# Refining a nanobody against a Mesorhizobium OB domain protein

The target was a transport-associated OB type 2 domain-containing protein from an unclassified Mesorhizobium.

Target sequence: MISAGAIVTVIGVPEDLKDDLPGDEMRTKELFLGCVGRKFEVVSVTNNSGTHLLELEVGEVFGEPAYMHSIWIEERYVSAVNPPAHEA

Starting nanobody: EVQLVESGGGLVQPGGSLTLSCAASGFSVSDYTMAWYRQAPGKKRELVAGIDTDGITTYMDSVKGRFTISRDNAKNSVYLQMNSLRAEDTAVYYCAAIVFLTGGAATYWGQGTLVTVSS

Folding the sequences together gives this model.
Amino acid sequence: MISAGAIVTVIGVPEDLKDDLPGDEMRTKELFLGCVGRKFEVVSVTNNSGTHLLELEVGEVFGEPAYMHSIWIEERYVSAVNPPAHEA
Amino acid sequence: EVQLVESGGGLVQPGGSLTLSCAASGFSVSDYTMAWYRQAPGKKRELVAGIDTDGITTYMDSVKGRFTISRDNAKNSVYLQMNSLRAEDTAVYYCAAIVFLTGGAATYWGQGTLVTVSS
Repeated sequence: MISAGAIVTVIGVPEDLKDDLPGDEMRTKELFLGCVGRKFEVVSVTNNSGTHLLELEVGEVFGEPAYMHSIWIEERYVSAVNPPAHEA
Repeated sequence: EVQLVESGGGLVQPGGSLTLSCAASGFSVSDYTMAWYRQAPGKKRELVAGIDTDGITTYMDSVKGRFTISRDNAKNSVYLQMNSLRAEDTAVYYCAAIVFLTGGAATYWGQGTLVTVSS
């Protein structure tokens, strides 16, 4: 389990971002997609009905201080900082 | 560009009152869940109060009956009325807009306004 203080790489985004975000005045799709491939420290973890959500501070995606924007993302969309071994 | 600008923080004695304001731009406050969070030194940011798109409010237990969140759609602003303030309420207060997704969320923060309650 990934815990607060861990460093993760974002490797995916929620499915409802991939298809359509009409009227995305908040630029939420852009924010999540901009996280992919980047590393963040996990600020907190919560259990939402059996699903672990990780809080990441991601404001740097828009060139802002990290705390200016947060995302909550499912554990399945991140990877621990240690990449898989070559045999994979 | 999405912006949230908090104001109204300051130094106040215990038992006093403050009204925090959050002026939003780049989006309509009526279309999103809006919230106030606070962060005291050495502590994690915590939810204080929220108001959803239907106007349903929620509060953390320690502020119920003392704090009131409200929204003024014409001014595109959100407020936190804080009464009966205690030293424990000392924190930086952040306005937030929340976009909910299936299995996730994004939160858009202001820069914060400091509230100091000193005895």

Residues are numbered sequentially along each chain. All structures and binding outcomes here came from computation, not measurement.

The binder's third hypervariable loop, CDR3, and the adjoining framework ran alongside a target strand, where binder Ala105, Thr107 and Trp109 made backbone hydrogen bonds with target Trp72, Ser70 and Met68. Binder Leu101 rested against target Asp16, Leu17 and Phe32. From CDR1, Phe27 and Tyr32 covered Glu25 and Met26 in a target loop.

Each step altered the best design so far, called the reference.

## Step 1: Positions 31 and 107

The first swaps were aspartate 31 to arginine and threonine 107 to tryptophan. The aspartate lay near the like charge of target Glu25, and the threonine backbone bonded to target Ser70. The predicted outcome was no real change in binding, so neither was kept. Arg31 formed a salt bridge with target Glu25 and Trp107 met target Trp72, but binder Ala105 lost its packing there. Gains and costs may have cancelled.

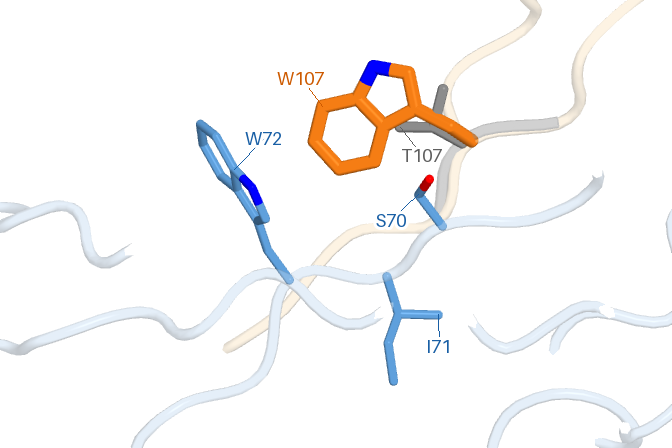
Threonine 107 (gray) to tryptophan (orange), with target Ser70, Ile71 and Trp72 in blue. Throughout, dashed lines are the polar contacts of just the one model drawn; only those that persist from model to model count as bonds in the text.

## Step 2: Positions 28 and 107

Serine 28, which grazed target Glu25, went to threonine, and threonine 107, paired with target Ser70, went to tyrosine. Predicted binding rose, and this design became the reference. Binder Thr28 made a backbone hydrogen bond to target Glu25, while Tyr107 added packing against target Trp72. Either swap could have been responsible.

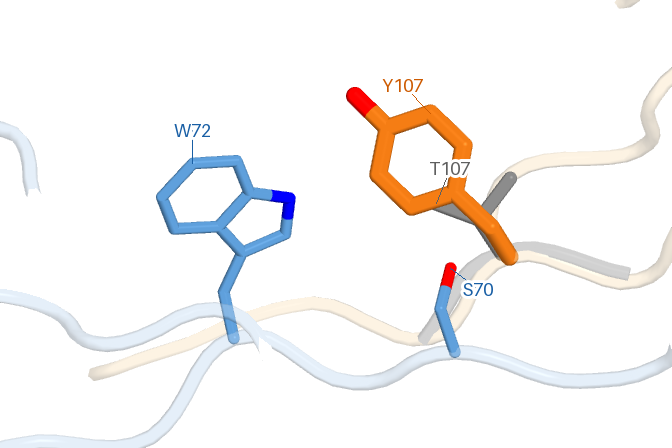
Threonine 107 to tyrosine, beside target Ser70 and Trp72.

## Step 3: Position 104

Glycine 104, in faint contact with target Leu53 and Trp72, was changed to isoleucine. The swap was expected to lower affinity greatly and was discarded. Ile104 reached target Pro14, Phe32 and Ile73, while binder Leu101 left its original patch for target Leu21. The added side chain probably displaced a useful hydrophobic anchor.

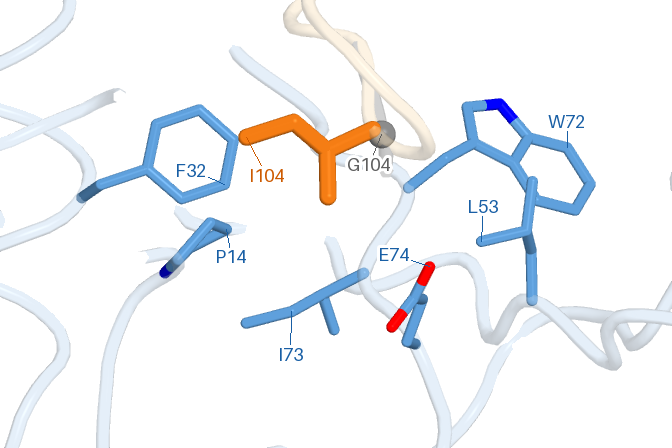
Glycine 104 to isoleucine, among target Pro14, Phe32, Leu53, Trp72 and Ile73.

## Step 4: Positions 27 and 107

Phenylalanine 27, lying on target Glu25 and Met26, went to arginine, and tyrosine 107, on target Trp72, to histidine. According to the prediction, the binder became far worse at holding the target, and the reference stood. Both positions lost their packing, and binder Thr28 and Tyr32 lost hydrogen bonds to target Glu25, suggesting that the phenyl ring had helped organize CDR1.

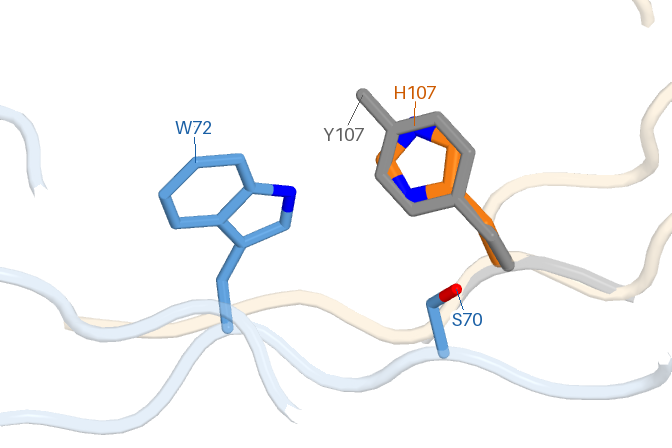
Tyrosine 107 to histidine, with target Ser70 and Trp72.

## Step 5: Positions 102 and 105

Threonine 102, hydrogen-bonded to target Asp16, went to glycine, and alanine 105, against target Trp72, to tyrosine. The pair left the modelled hold much looser than that of the reference and was dropped. Gly102 kept only the backbone bond, while Tyr105 added contact with target Leu53. Extra loop flexibility or crowding at 105 may have outweighed that addition.

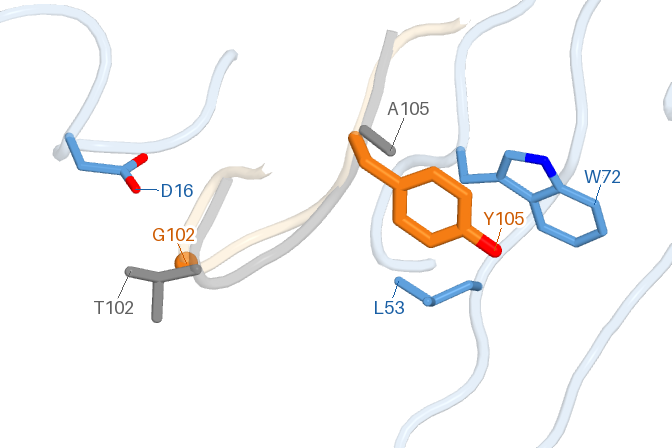
Alanine 105 to tyrosine and threonine 102 to glycine, with target Asp16, Leu53 and Trp72.

## Step 6: Position 107

Tyrosine 107 to histidine was now tried alone, replacing the ring that touched target Trp72. Following the swap, the complex was predicted to be less stable, so tyrosine stayed. His107 kept the backbone bond to target Ser70 but lost the packing. A more polar side chain may have suited this site poorly. The milder loss than in step 4 implied that Arg27 had also done harm.

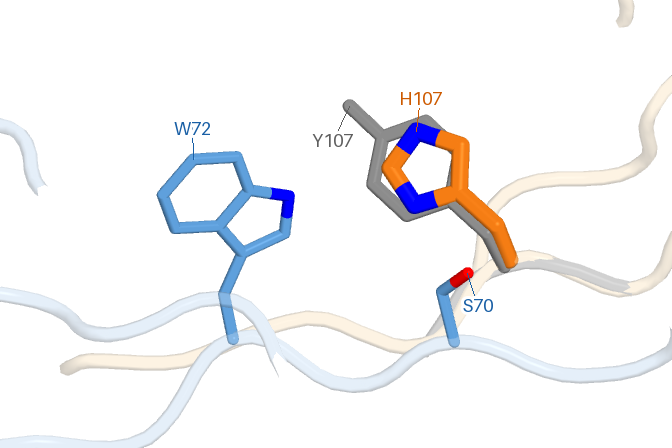
Tyrosine 107 to histidine, next to target Ser70 and Trp72.

## Step 7: Position 103

Glycine 103, which only skimmed target Leu53, Trp72, Ile73 and Glu74, was changed to phenylalanine. The computed outcome was a gain in binding, and Phe103 joined the reference. Its ring settled against target Thr51 and Glu74, probably burying strand surface that glycine had left open.

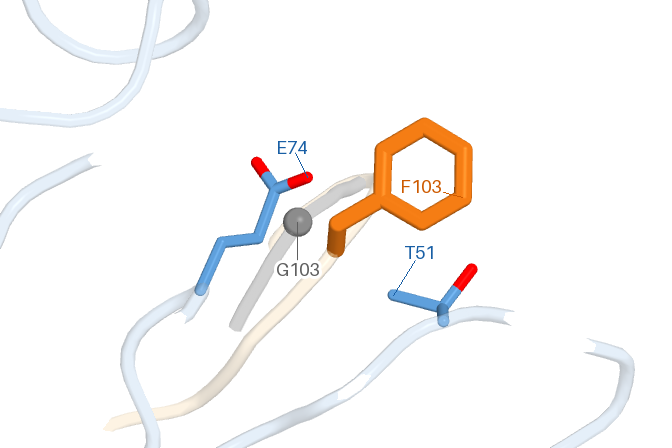
Glycine 103 to phenylalanine, with target Thr51 and Glu74.

## Step 8: Position 103

Phenylalanine 103, resting on target Thr51 and Glu74, went to isoleucine. Predicted binding stayed about level, and the reference was retained. Ile103 touched target Leu53 and Glu74, suggesting that nonpolar bulk mattered more here than an aromatic ring.

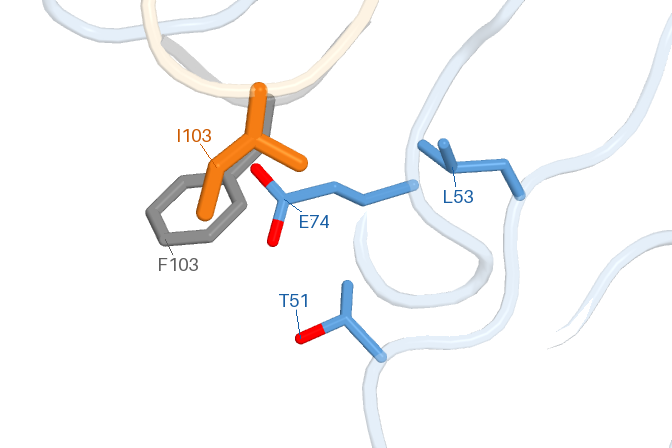
Phenylalanine 103 to isoleucine, with target Thr51, Leu53 and Glu74.

## Step 9: Positions 28 and 103

Threonine 28, bonded to target Glu25, returned to serine, and phenylalanine 103, on target Thr51 and Glu74, to glycine. These swaps were expected to lower affinity and were not adopted. Both smaller residues made only glancing contact. The loss agreed with step 7, although the share due to position 28 remained unknown.

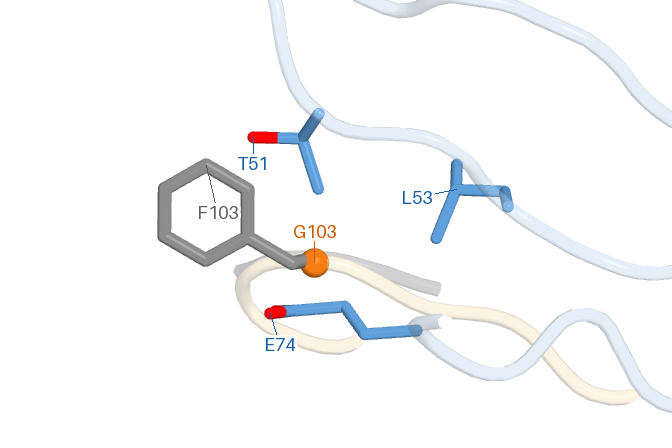
Phenylalanine 103 to glycine, near target Thr51, Leu53 and Glu74.

## Step 10: Positions 32 and 105

Tyrosine 32 went to aspartate and alanine 105 to tryptophan. The tyrosine had covered target Glu25 and Met26, hydrogen-bonding to the former, and the alanine had touched target Trp72. By the prediction, the pair made the binder much worse at holding the target, and it was rejected. Asp32 lost nearly all contact and placed a negative charge near an acidic loop. Trp105 reached target Leu53, but binder Phe103 left target Thr51. Either disturbance could have been costly.

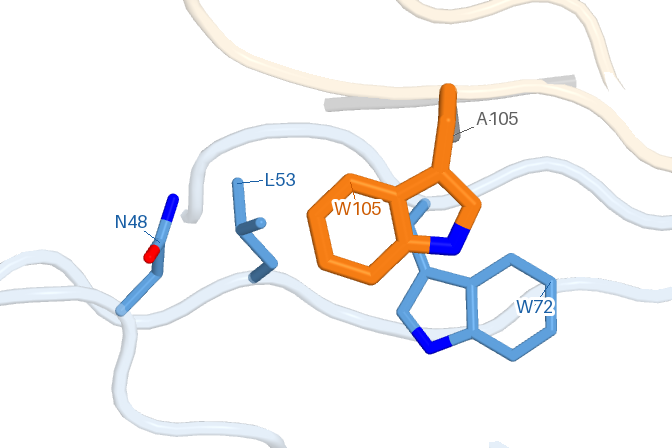
Alanine 105 to tryptophan, with target Asn48, Leu53 and Trp72.

## Step 11: Positions 32 and 105

At the same contacts, tyrosine 32 went to methionine and alanine 105 to histidine. This left the predicted hold far looser, and the reference stood. Met32 touched target Met26 but not Glu25. His105 preserved the contacts with target Trp72, yet binder Phe103 again left target Thr51. An added negative charge was apparently not needed for a large loss.

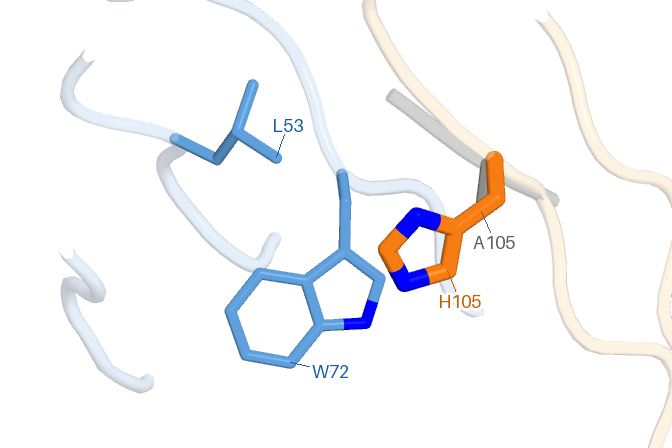
Alanine 105 to histidine, with target Leu53 and Trp72.

## Step 12: Positions 31 and 108

Aspartate 31, near target Glu25, went to asparagine, and tyrosine 108 to leucine. The tyrosine had lain among target Met26, Leu31 and His69, hydrogen-bonding to target Thr28 and the Met26 backbone. Following these swaps, the modelled complex was more stable and became the reference.

Leu108 gave up those bonds but still touched target Met26 and His69, and Asn31 removed the like charge. Binder Tyr32 gained hydrogen bonds to target Asp24 and the Glu25 backbone, while binder Gln111 met target Tyr67. Less repulsion, a better fit around the target loop, or both may have helped.

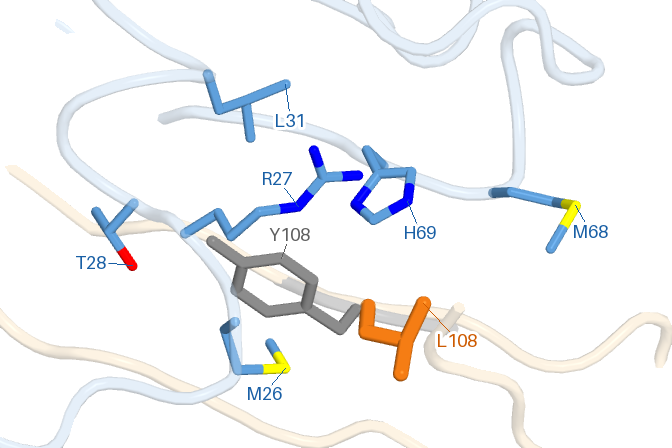
Tyrosine 108 to leucine, among target Met26, Thr28, Leu31 and His69.

## Step 13: Positions 107 and 108

Tyrosine 107, on target Trp72, returned to threonine, and leucine 108, on target Met26 and His69, to tyrosine. The predicted outcome was a large loss of binding, so neither was kept. Thr107 lacked the packing. Tyr108 recovered its hydrogen bonds, but binder Tyr32 and Gln111 lost their new contacts, which may have been worth more.

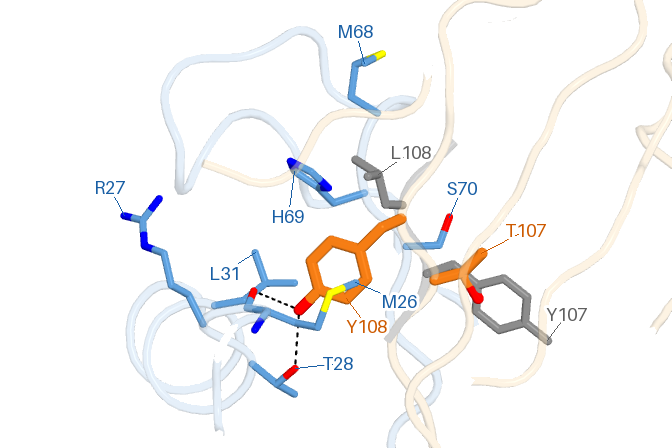
Leucine 108 to tyrosine and tyrosine 107 to threonine, with target Met26, Thr28, His69 and Ser70.

## Step 14: Positions 97 and 105

Alanine 97, touching target Met26, went to tyrosine, and alanine 105, backbone-paired with target Trp72, to isoleucine. Computed binding dropped sharply, and both alanines stayed. Tyr97 bonded to the backbone of target Met26 and Ile105 leaned on target Trp72, but binder Tyr32 lost its bond to target Asp24 and its packing on Met26. One or both sites probably lacked room.

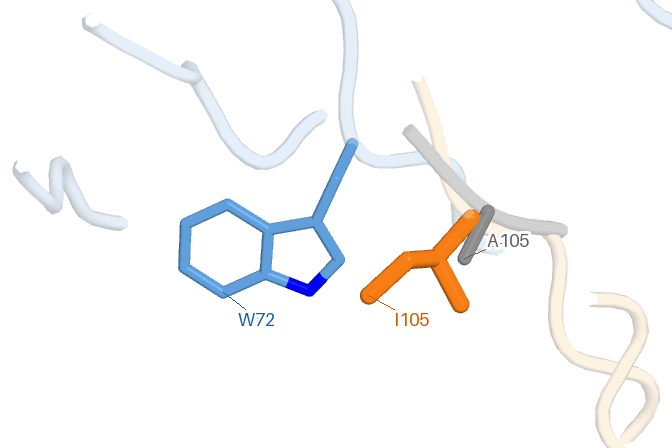
Alanine 105 to isoleucine, beside target Trp72.

## Step 15: Positions 102 and 107

Threonine 102, bonded to target Asp16, went to serine, and tyrosine 107, against target Trp72, to threonine. The pair was expected to lower affinity and was set aside. Ser102 preserved the hydrogen bonds, whereas Thr107 kept only its backbone pairing, making position 107 the likelier cause.

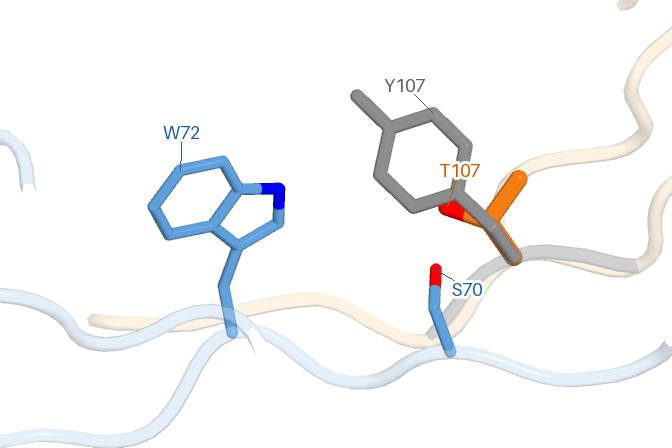
Tyrosine 107 to threonine, with target Ser70 and Trp72.

## Step 16: Position 102

Threonine 102, whose backbone and hydroxyl both bonded to target Asp16, was changed to arginine. According to the prediction, the binder was no better or worse at holding the target, and threonine stayed. Arg102 kept just the backbone bond and formed no salt bridge, so the hydroxyl appeared dispensable.

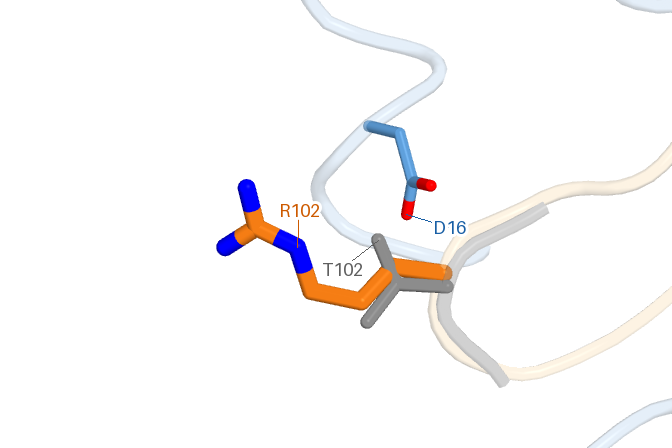
Threonine 102 to arginine, beside target Asp16.

## Step 17: Positions 27 and 108

Phenylalanine 27, on target Glu25 and Met26, went to histidine, and leucine 108, on target Met26 and His69, to tyrosine. The swaps left the modelled hold looser and were discarded. His27 preserved the packing. Tyr108 regained its hydrogen bonds, but binder Tyr32 again lost target Asp24, and binder Gln111 lost target Tyr67. This echo of step 13 pointed toward Tyr108 without excluding His27.

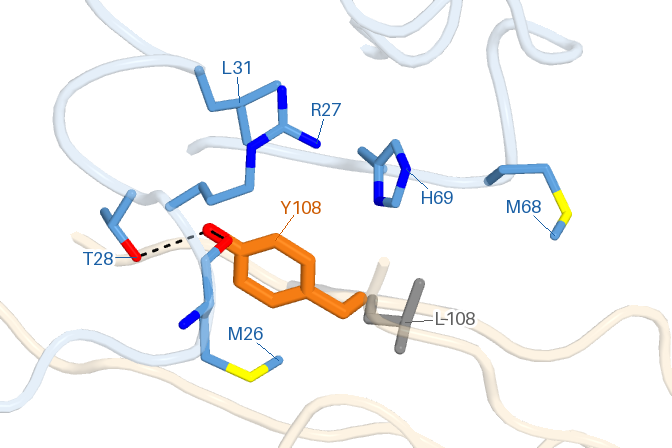
Leucine 108 to tyrosine, among target Met26, Thr28, Leu31 and His69.

## Step 18: Position 107

Tyrosine 107, paired with target Ser70 and touching Trp72, went to isoleucine. Following the swap, the complex was predicted to be about equally stable, and the reference stood. Ile107 kept only the backbone bond, just as histidine and threonine had, so contacts did not explain why it fared better. Its hydrophobicity and preference for strands may have compensated.

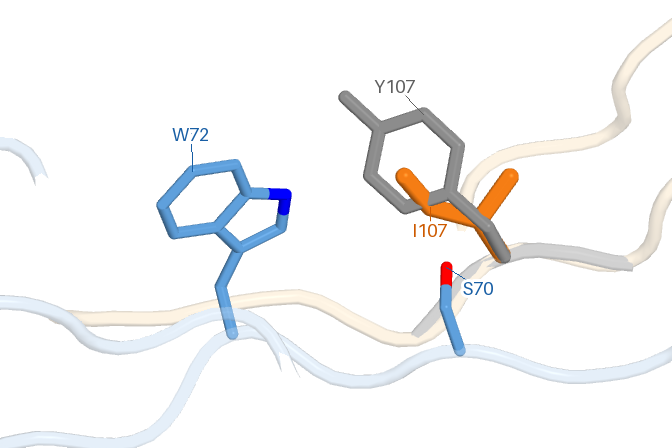
Tyrosine 107 to isoleucine, with target Ser70 and Trp72.

## The resulting design

The best design came from step 12 and was predicted to bind far better than the start, with a confidently modelled interface. It carried serine 28 to threonine, aspartate 31 to asparagine, glycine 103 to phenylalanine, threonine 107 to tyrosine and tyrosine 108 to leucine.

Final sequence: EVQLVESGGGLVQPGGSLTLSCAASGFTVSNYTMAWYRQAPGKKRELVAGIDTDGITTYMDSVKGRFTISRDNAKNSVYLQMNSLRAEDTAVYYCAAIVFLTFGAAYLWGQGTLVTVSS

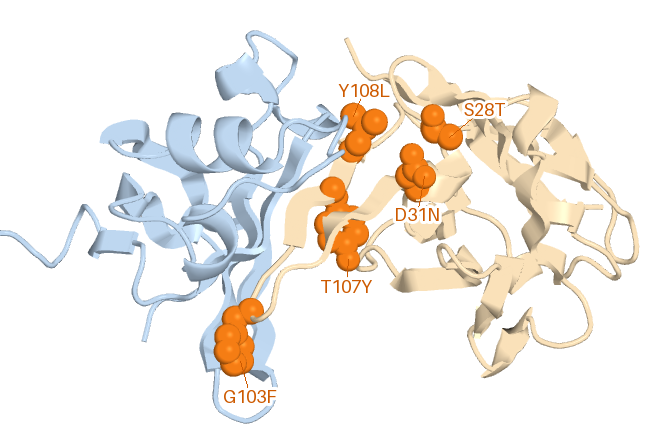
The final complex, with the target pale blue, the binder pale orange and the side chains that differ from the start as orange spheres.

## What this target wants from a binder

Along the target strand, the predictions favored backbone pairing through binder positions 105, 107 and 109, with tyrosine or isoleucine at 107 and phenylalanine or isoleucine at 103. They also favored keeping binder Leu101 against target Leu17 and Phe32. Binder position 102 accepted threonine or arginine, each with a backbone bond to target Asp16.

Around target Asp24, Glu25 and Met26, the preferred binder combination was aromatic Phe27 and Tyr32, polar Thr28, neutral Asn31 and aliphatic Leu108, although none of these positions was varied alone.

The predictions argued against isoleucine in place of binder Gly104 and against histidine at 107. Less certainly, because the swaps came in pairs, they disfavored charged residues at 27 or 32 and enlargement of Ala97 or Ala105. Added bulk was favored where it covered open target surface without dislodging its neighbors.